The binder covers a largely nonpolar surface of a bacterial acyl-CoA thioesterase, where short helices lie beside the edge of a sheet. The binder itself is a helical miniprotein of 88 residues. All structures here are modeled, so read every effect on binding as a prediction rather than a measurement.

Target sequence: MWATDAASKALGMEIEDVGPGSARVSMRVREDMVNGWDICHGGLIATLADSTFAVACNSHGGVTVASGFQIDFLEPARLGDVLVAEAREVVLRGRSGIYDVTVRRGDTVIAEFRGRSRTVKETS

Starting binder: SREREEAVRLLEAVARGDVAALARYFDLASIYSGREILEAVLDTLREAKRRGEDVSLLAFVADMAVAQRGPEYPDLQDEYFDVLESPN

Structure prediction before any mutation:
Amino acid sequence: MWATDAASKALGMEIEDVGPGSARVSMRVREDMVNGWDICHGGLIATLADSTFAVACNSHGGVTVASGFQIDFLEPARLGDVLVAEAREVVLRGRSGIYDVTVRRGDTVIAEFRGRSRTVKETS
Amino acid sequence: SREREEAVRLLEAVARGDVAALARYFDLASIYSGREILEAVLDTLREAKRRGEDVSLLAFVADMAVAQRGPEYPDLQDEYFDVLESPN
Repeated sequence: MWATDAASKALGMEIEDVGPGSARVSMRVREDMVNGWDICHGGLIATLADSTFAVACNSHGGVTVASGFQIDFLEPARLGDVLVAEAREVVLRGRSGIYDVTVRRGDTVIAEFRGRSRTVKETS
Repeated sequence: SREREEAVRLLEAVARGDVAALARYFDLASIYSGREILEAVLDTLREAKRRGEDVSLLAFVADMAVAQRGPEYPDLQDEYFDVLESPN
């Protein structure tokens, strides 16, 4: 599913690791992702973070969606950067979860994301 | 509205994998928001899925839009879930 979907192909996102409540996804910043100053659009960084969050929160089976999130951009990402997003489960209680995603270029934190999840269909 | 029509145009290009259109869509949505834009996203997602297209980019757009508008639009959140579970 993930390996053939349009999002992973369009953005060049690669899953590096998946575990229970966790995921790591990488993306290289291309020319079609930057503005006139060669800075990556924030919305695309948010898309990377959200897709990493989605992999992590859906790692338990069933169908889980975002019920809220926030993202803080700490440093610009530039043309040619390789961004690595790492999601981790902070808490899971019943149908509700909280996940943190950190987006890095090397050791530099580009963005911090916190997502709230709601499981809307559980595994039978 | 003119913003809805532009959003639909951009989202249709996104459904074909146009990343620059996605970036422009986020720029538009940062200024112009509300129920009408979320409706446009879900309508575009449903139509692309009906045509058998891979909707993973549109699904992330919808996921983020629904997450930010959460309680204000529970009916649209339910619609989004139904679209994702549909075989088409």

Mutations are always in the binder, and each variant is made from the best design so far, called the parent.

## Variant 1: position 56

Ser56, in binder helix 4, hydrogen-bonds to the backbone of target Ala6. With proline in its place, does the binder hold the target less or more avidly than the parent?

Prediction: Less avidly, so the parent stays. The model cannot place this variant reliably. Proline's rigid ring probably distorts the helix where it meets the target.

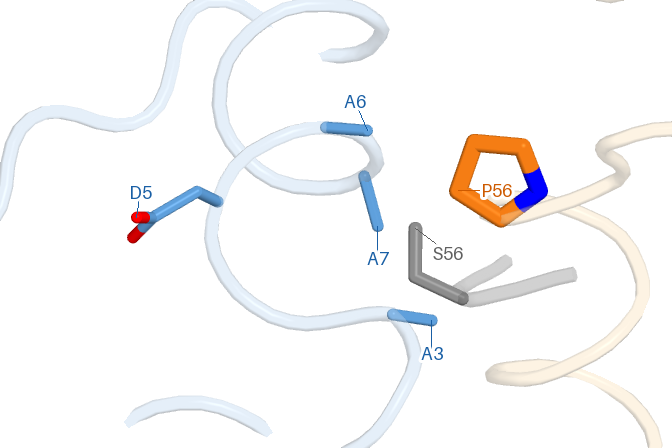
Proline in place of Ser56 near target Ala6 and Ala7, with the old side chain gray, the new one orange and target residues blue. Each close-up shows one of several predicted models, with close polar atoms joined by dashes; the description keeps to bonds found in a majority of the models.

## Variant 2: position 19

Val19, in helix 2, nestles among target Ala10, Leu11, Asp32 and Leu44. How does asparagine in its place stack up against the parent?

Prediction: Far behind, and it is dropped. No dependable binding arrangement emerges. Burying a polar amide in this mostly greasy patch is likely to be costly.

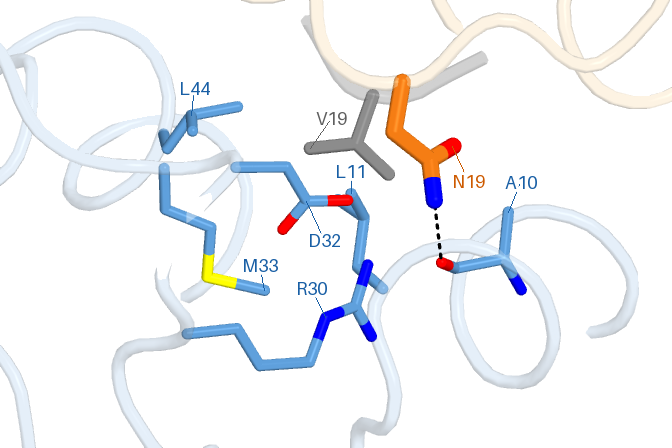
Asparagine in place of Val19, with target Ala10, Leu11, Asp32 and Leu44.

## Variant 3: position 85

Glu85, in helix 5, forms a salt bridge with target Lys121. What does glutamine in its place do to binding?

Prediction: Binding is essentially unchanged, and the parent is retained. Gln85 makes no lasting target contact, while binder Ser56 settles against target Ala6 and binder Ala67 leaves target Gly68. The salt bridge seems to add little, as is common for exposed charge pairs.

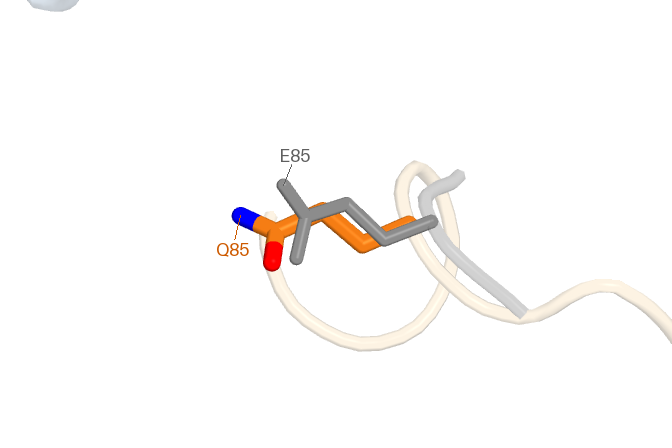
Glutamine in place of Glu85, with the old binder overlaid on the new pose and no target residue near enough to draw.

## Variant 4: positions 17, 26 and 81

This variant has alanine in place of Gly17, leucine in place of Phe26 and isoleucine in place of Phe81. Loop residue Gly17 grazes target Ala10, Phe26 rests on target Gly43, and Phe81 brushes target Val120. Is binding less or more avid?

Prediction: About equally avid, so the mutations are not kept. Each new residue touches what its predecessor did, though binder Met64 loses target Ala46. Nonpolar bulk may serve at 26 and 81 without an aromatic ring.

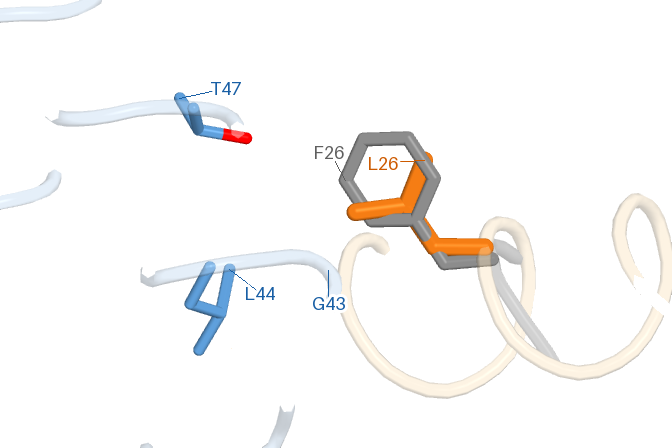
Leucine in place of Phe26, with target Gly43, Leu44 and Thr47.

## Variant 5: positions 57, 63 and 68

Helix 4 takes valine in place of Leu57, isoleucine in place of Asp63 and valine in place of Gln68. The original residues lie, respectively, against target Ala7, near the like-charged target Asp50, and against target Phe69. Where does this variant stand?

Prediction: Far behind the parent, which stays. Its position on the target is uncertain. All the new side chains are beta-branched and could jointly weaken the helix, but none can be blamed individually.

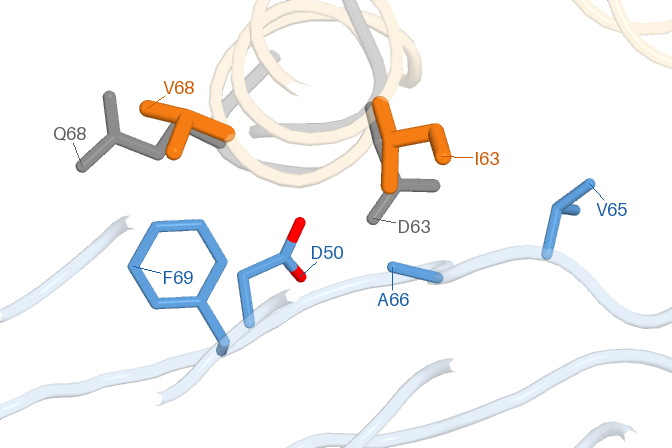
Isoleucine in place of Asp63 and valine in place of Gln68, laid onto the parent's pose near target Asp50 and Phe69.

## Variant 6: position 19

How does binding respond to serine in place of Val19, the residue lodged among target Ala10, Leu11, Asp32 and Leu44?

Prediction: It is severely impaired, and valine stays. The model finds no convincing complex. Serine and asparagine differ in size yet fare alike, suggesting that this patch needs a nonpolar partner.

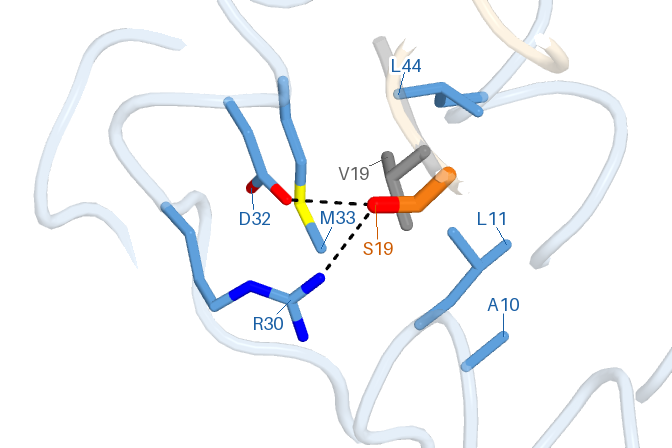
Serine in place of Val19, with target Ala10, Leu11 and Leu44.

## Variant 7: positions 56, 57 and 67

Here phenylalanine stands in place of both Ser56 and Leu57, and glutamine in place of Ala67. Ser56 bonds to target Ala6, Leu57 leans on target Ala7, and Ala67 fits against target Ala66, Gly68 and Phe69. Does the variant bind less or more avidly?

Prediction: Much less avidly, so it is discarded. It cannot be placed with confidence. Every mutation adds bulk at a close contact, making crowding plausible, though which matters most is unresolved.

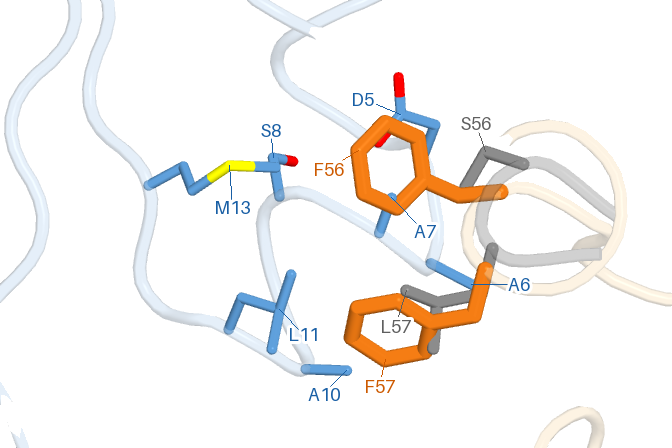
Phenylalanine in place of Ser56 and Leu57, laid onto the parent's pose near target Ala6, Ala7 and Ala10.

## Variant 8: positions 17, 56 and 64

The mutations are asparagine in place of Gly17, proline in place of Ser56 and isoleucine in place of Met64. Gly17 skims target Ala10, Ser56 bonds to target Ala6, and Met64 reaches among target Ala46, Thr47, Asp50 and Phe69. How does the combination compare?

Prediction: It falls behind, and the parent stands. The modeled placement is again unreliable. Pro56 alone is a similar setback, so little can be inferred about the other mutations.

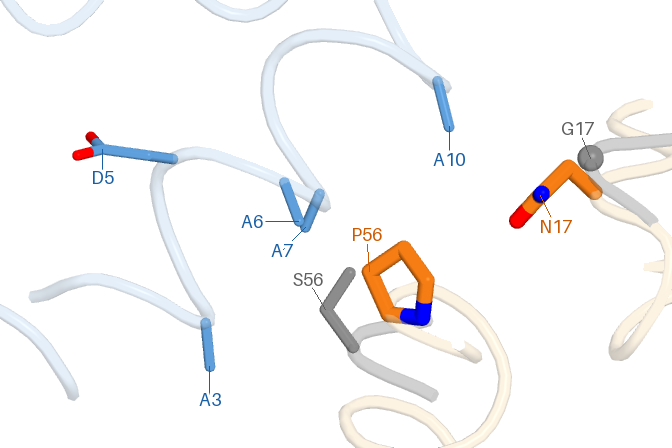
Proline in place of Ser56 and asparagine in place of Gly17, with target Ala6, Ala7 and Ala10.

## Variant 9: position 45

Leu45, in helix 3, has no consistent contact with the target. What is the effect of tyrosine in its place?

Prediction: Binding improves, and this becomes the parent. Tyr45 also stays clear of the target, and binder Val19 loses target Ala10. The contacts do not explain the gain, which might arise within the binder's own fold.

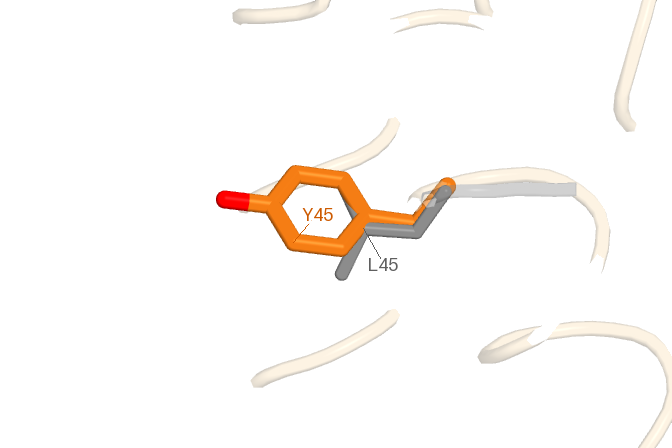
Tyrosine in place of Leu45, with the old binder overlaid on the new pose and no target residue near enough to draw.

## Variant 10: positions 48, 60 and 63

This variant carries leucine in place of Ala48, histidine in place of Phe60 and glutamate in place of Asp63. In the parent, Ala48 is off the interface, Phe60 covers target Ala3, Ala7 and Thr47, and Asp63 just reaches target Ala3. Is binding less or more avid?

Prediction: More avid, and all three mutations carry forward. His60 lies against target Ala7, Thr47 and Ser51 and hydrogen-bonds to target Asp50, while binder Val19 regains target Ala10. Leu48 makes no steady contact, and Glu63 sits near the like-charged Asp50. A ring that can both pack and donate a hydrogen bond plausibly suits this partly polar spot, although its contribution is not isolated.

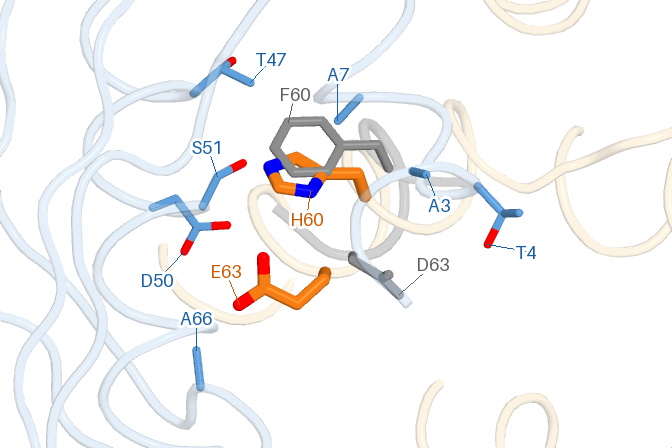
Histidine in place of Phe60 and glutamate in place of Asp63, with target Ala7, Thr47, Asp50 and Ser51.

## Variant 11: positions 23, 56 and 68

Consider leucine in place of Ala23, tryptophan in place of Ser56 and leucine in place of Gln68. Ala23 meets target His41 and Leu44, Ser56 meets target Ala6, and Gln68 meets target Phe69. How does this stack up against the parent?

Prediction: Behind it, so the mutations are left out. Both leucines keep the old partners, but Trp56 lies against target Trp2, Ala7 and Met13, and the binder shifts. Binder Asp54 gains target Thr4 and binder Glu63 bonds to the backbone of target Ala66, while binder His60 loses target Ala7, among other changes. The added bulk may push the binder from its preferred seat.

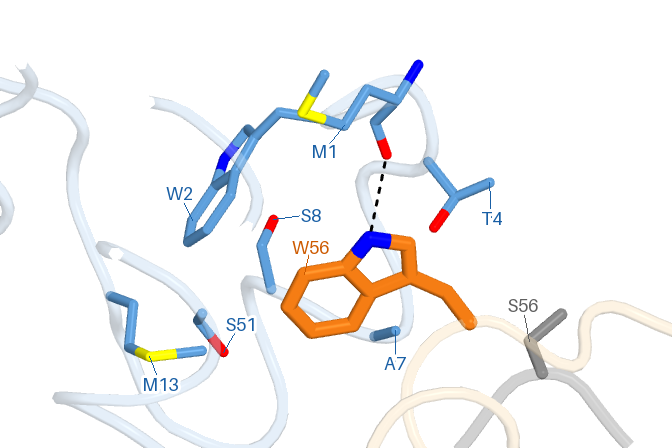
Tryptophan in place of Ser56, with target Trp2, Ala7 and Met13.

## Variant 12: position 64

Met64 fills the space bounded by target Ala46, Thr47, Asp50 and Phe69. How does binding change with histidine in its place?

Prediction: It is impaired, and methionine stays. His64 keeps only target Phe69, and binder His60 loses target Ser51. A stiff, polar ring probably cannot follow this hollow as a flexible, nonpolar chain does.

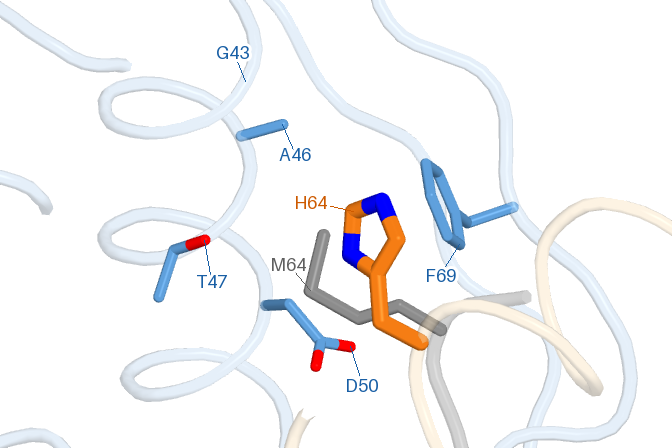
Histidine in place of Met64, with target Ala46, Thr47, Asp50 and Phe69.

## Variant 13: positions 26, 27 and 84

Now glutamine is in place of Phe26, tryptophan in place of Asp27 and tyrosine in place of Leu84. Phe26 presses on target Gly43 and Leu44, Asp27 hydrogen-bonds to target His41, and Leu84 grazes target Val65. Does this bind less or more avidly?

Prediction: Far less avidly, and the parent remains. Gln26 hydrogen-bonds to target Thr47 and the backbone of target Gly43. Tyr84 meets target Trp2 and Val65, and binder Phe81 also gains Val65, but Trp27 holds no steady contact. The new contacts apparently cannot repay the lost nonpolar cover, the lost His41 bond, or both.

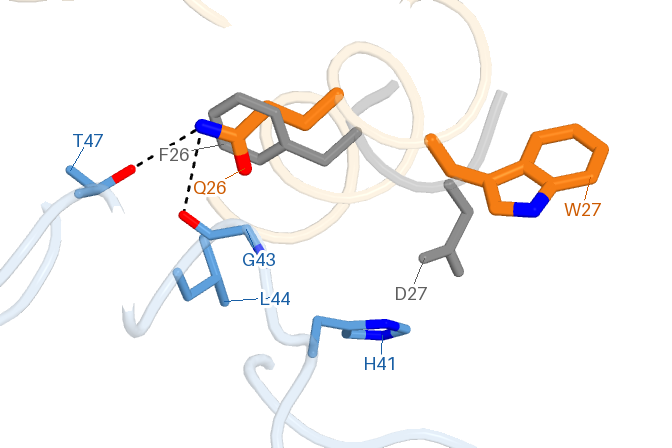
Glutamine in place of Phe26 and tryptophan in place of Asp27, with target His41, Gly43 and Thr47.

## Variant 14: positions 27, 60 and 64

This variant has glutamine in place of Asp27, threonine in place of His60 and histidine in place of Met64. Asp27 bonds to target His41, His60 bonds to target Asp50, and Met64 occupies the hollow by target Phe69. Where does it rank?

Prediction: Far behind the parent, and it is set aside. Gln27 only brushes His41, Thr60 retains just target Ala7, and His64 touches Asp50 and Phe69. Binder Ala23 also loses target Leu44. The drop exceeds that of His64 alone, suggesting that the mutations at 27, 60 or both add to the cost.

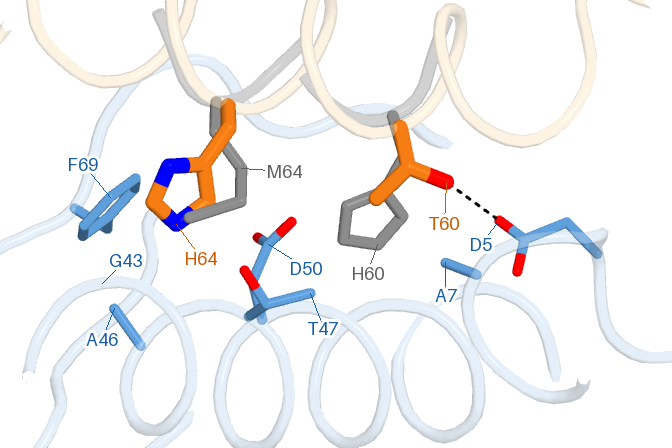
Histidine in place of Met64 and threonine in place of His60, with target Ala7, Asp50 and Phe69.

## Variant 15: positions 17, 56 and 62

The mutations are lysine in place of Gly17, glycine in place of Ser56 and valine in place of Ala62. Of the old residues, only Ser56 steadily touches the target, at Ala6. What happens to binding?

Prediction: It improves, making this the new parent. Gly56 skims target Ala3 and Ala6, while Lys17 and Val62 stay off the interface. Binder Leu57 gains target Ala10, and binder Leu84 settles onto target Val65. Removing the side chain at 56 may allow a closer fit, but the credit cannot be assigned.

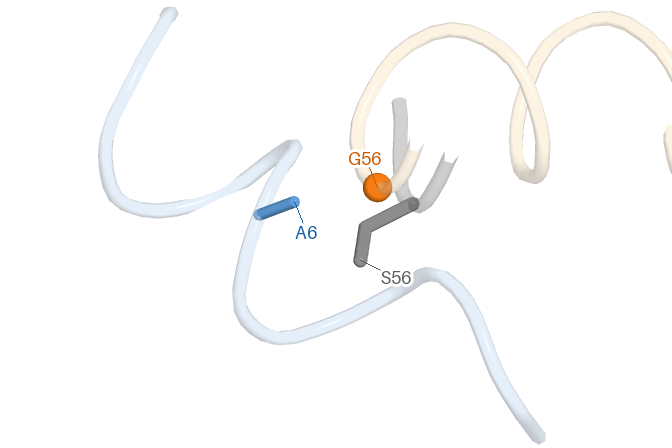
Glycine in place of Ser56, with target Ala6.

## Variant 16: positions 5, 30 and 65

Alanine goes in place of both Glu5 and Ser30, and glutamine in place of Ala65. None of the old residues has a regular partner on the target. Is binding less or more avid?

Prediction: More avid, and this variant takes over as parent. The new residues also lack steady contacts, while binder Phe26 loses target Leu44 and binder His60 loses target Thr47. The interface offers no explanation, though the alanines might stabilize their helices.

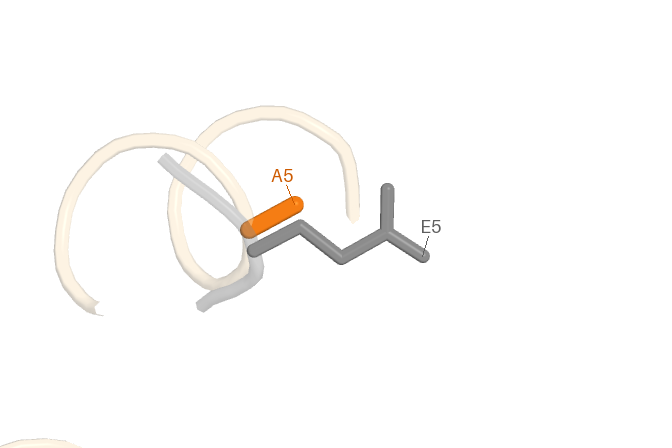
Alanine in place of Glu5, with no target residue near enough to draw.

## Variant 17: positions 63, 64 and 84

Here asparagine is in place of Glu63, phenylalanine in place of Met64 and methionine in place of Leu84. Glu63 sits near target Asp50, Met64 contacts target Ala46, Thr47, Asp50 and Phe69, and Leu84 rests on target Val65. How does the variant compare with the parent?

Prediction: It trails and is not adopted. Asn63 removes the like-charge pairing and grazes target Ala3, but Phe64 misses Thr47 and Met84 loses Val65. Binder His60 trades its Asp50 bond for one to Thr47 and leaves target Ser51, while binder Ala67 leaves target Gly68. A rigid ring at 64 may disturb its neighbors, though the other mutations could contribute.

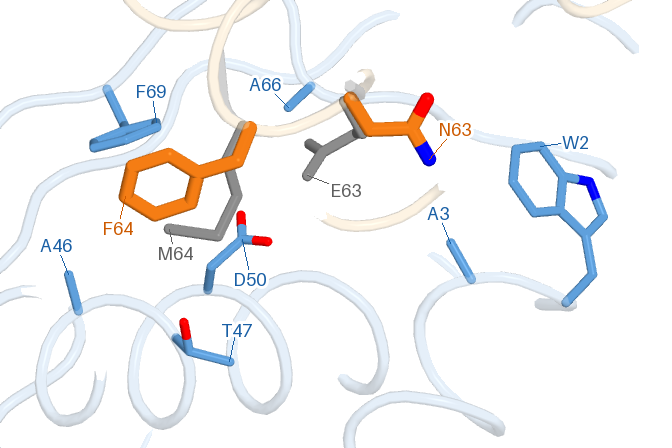
Phenylalanine in place of Met64 and asparagine in place of Glu63, with target Thr47, Asp50 and Phe69.

## The final design

The best design is variant 16, which accumulates the mutations of variants 9, 10, 15 and 16. It is predicted to bind far better than the starting binder, with a confidently modeled interface.

Final sequence: SRERAEAVRLLEAVARKDVAALARYFDLAAIYSGREILEAVLDTYRELKRRGEDVGLLAHVVEMQVAQRGPEYPDLQDEYFDVLESPN

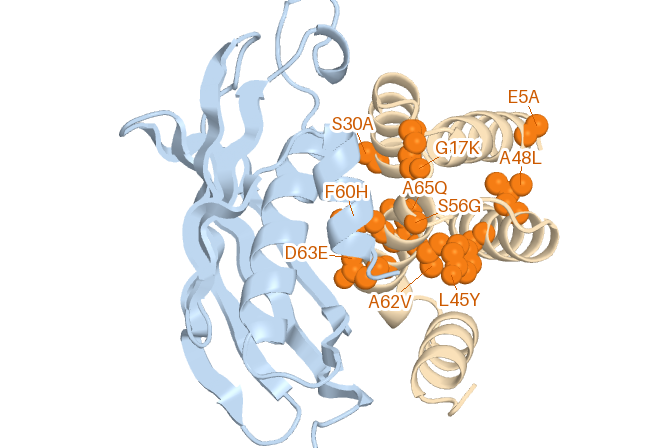
The final complex, with the target pale blue, the binder pale orange and side chains that differ from the start as orange spheres.

## What this target wants

The predictions favor nonpolar anchors on binder helices 2 and 4: valine at 19 against target Ala10 and Leu11, and flexible methionine at 64 between target Ala46, Thr47, Asp50 and Phe69. These have the clearest support, from single mutations.

Evidence from combined mutations favors histidine at 60 to bond with target Asp50, aspartate at 27 for target His41, and a large nonpolar residue at 26 over target Gly43. It also favors small residues at 23, 56 and 67, with leucine at 57. Binder Phe81 and Leu84 cover target Val65. The charge at 85 appears dispensable, the like charge at 63 is tolerated, and positions away from the interface can still improve predicted binding.

The predictions argue against polar residues at 19, proline at 56, rings at 64, and added bulk where helix 4 lies close against the target.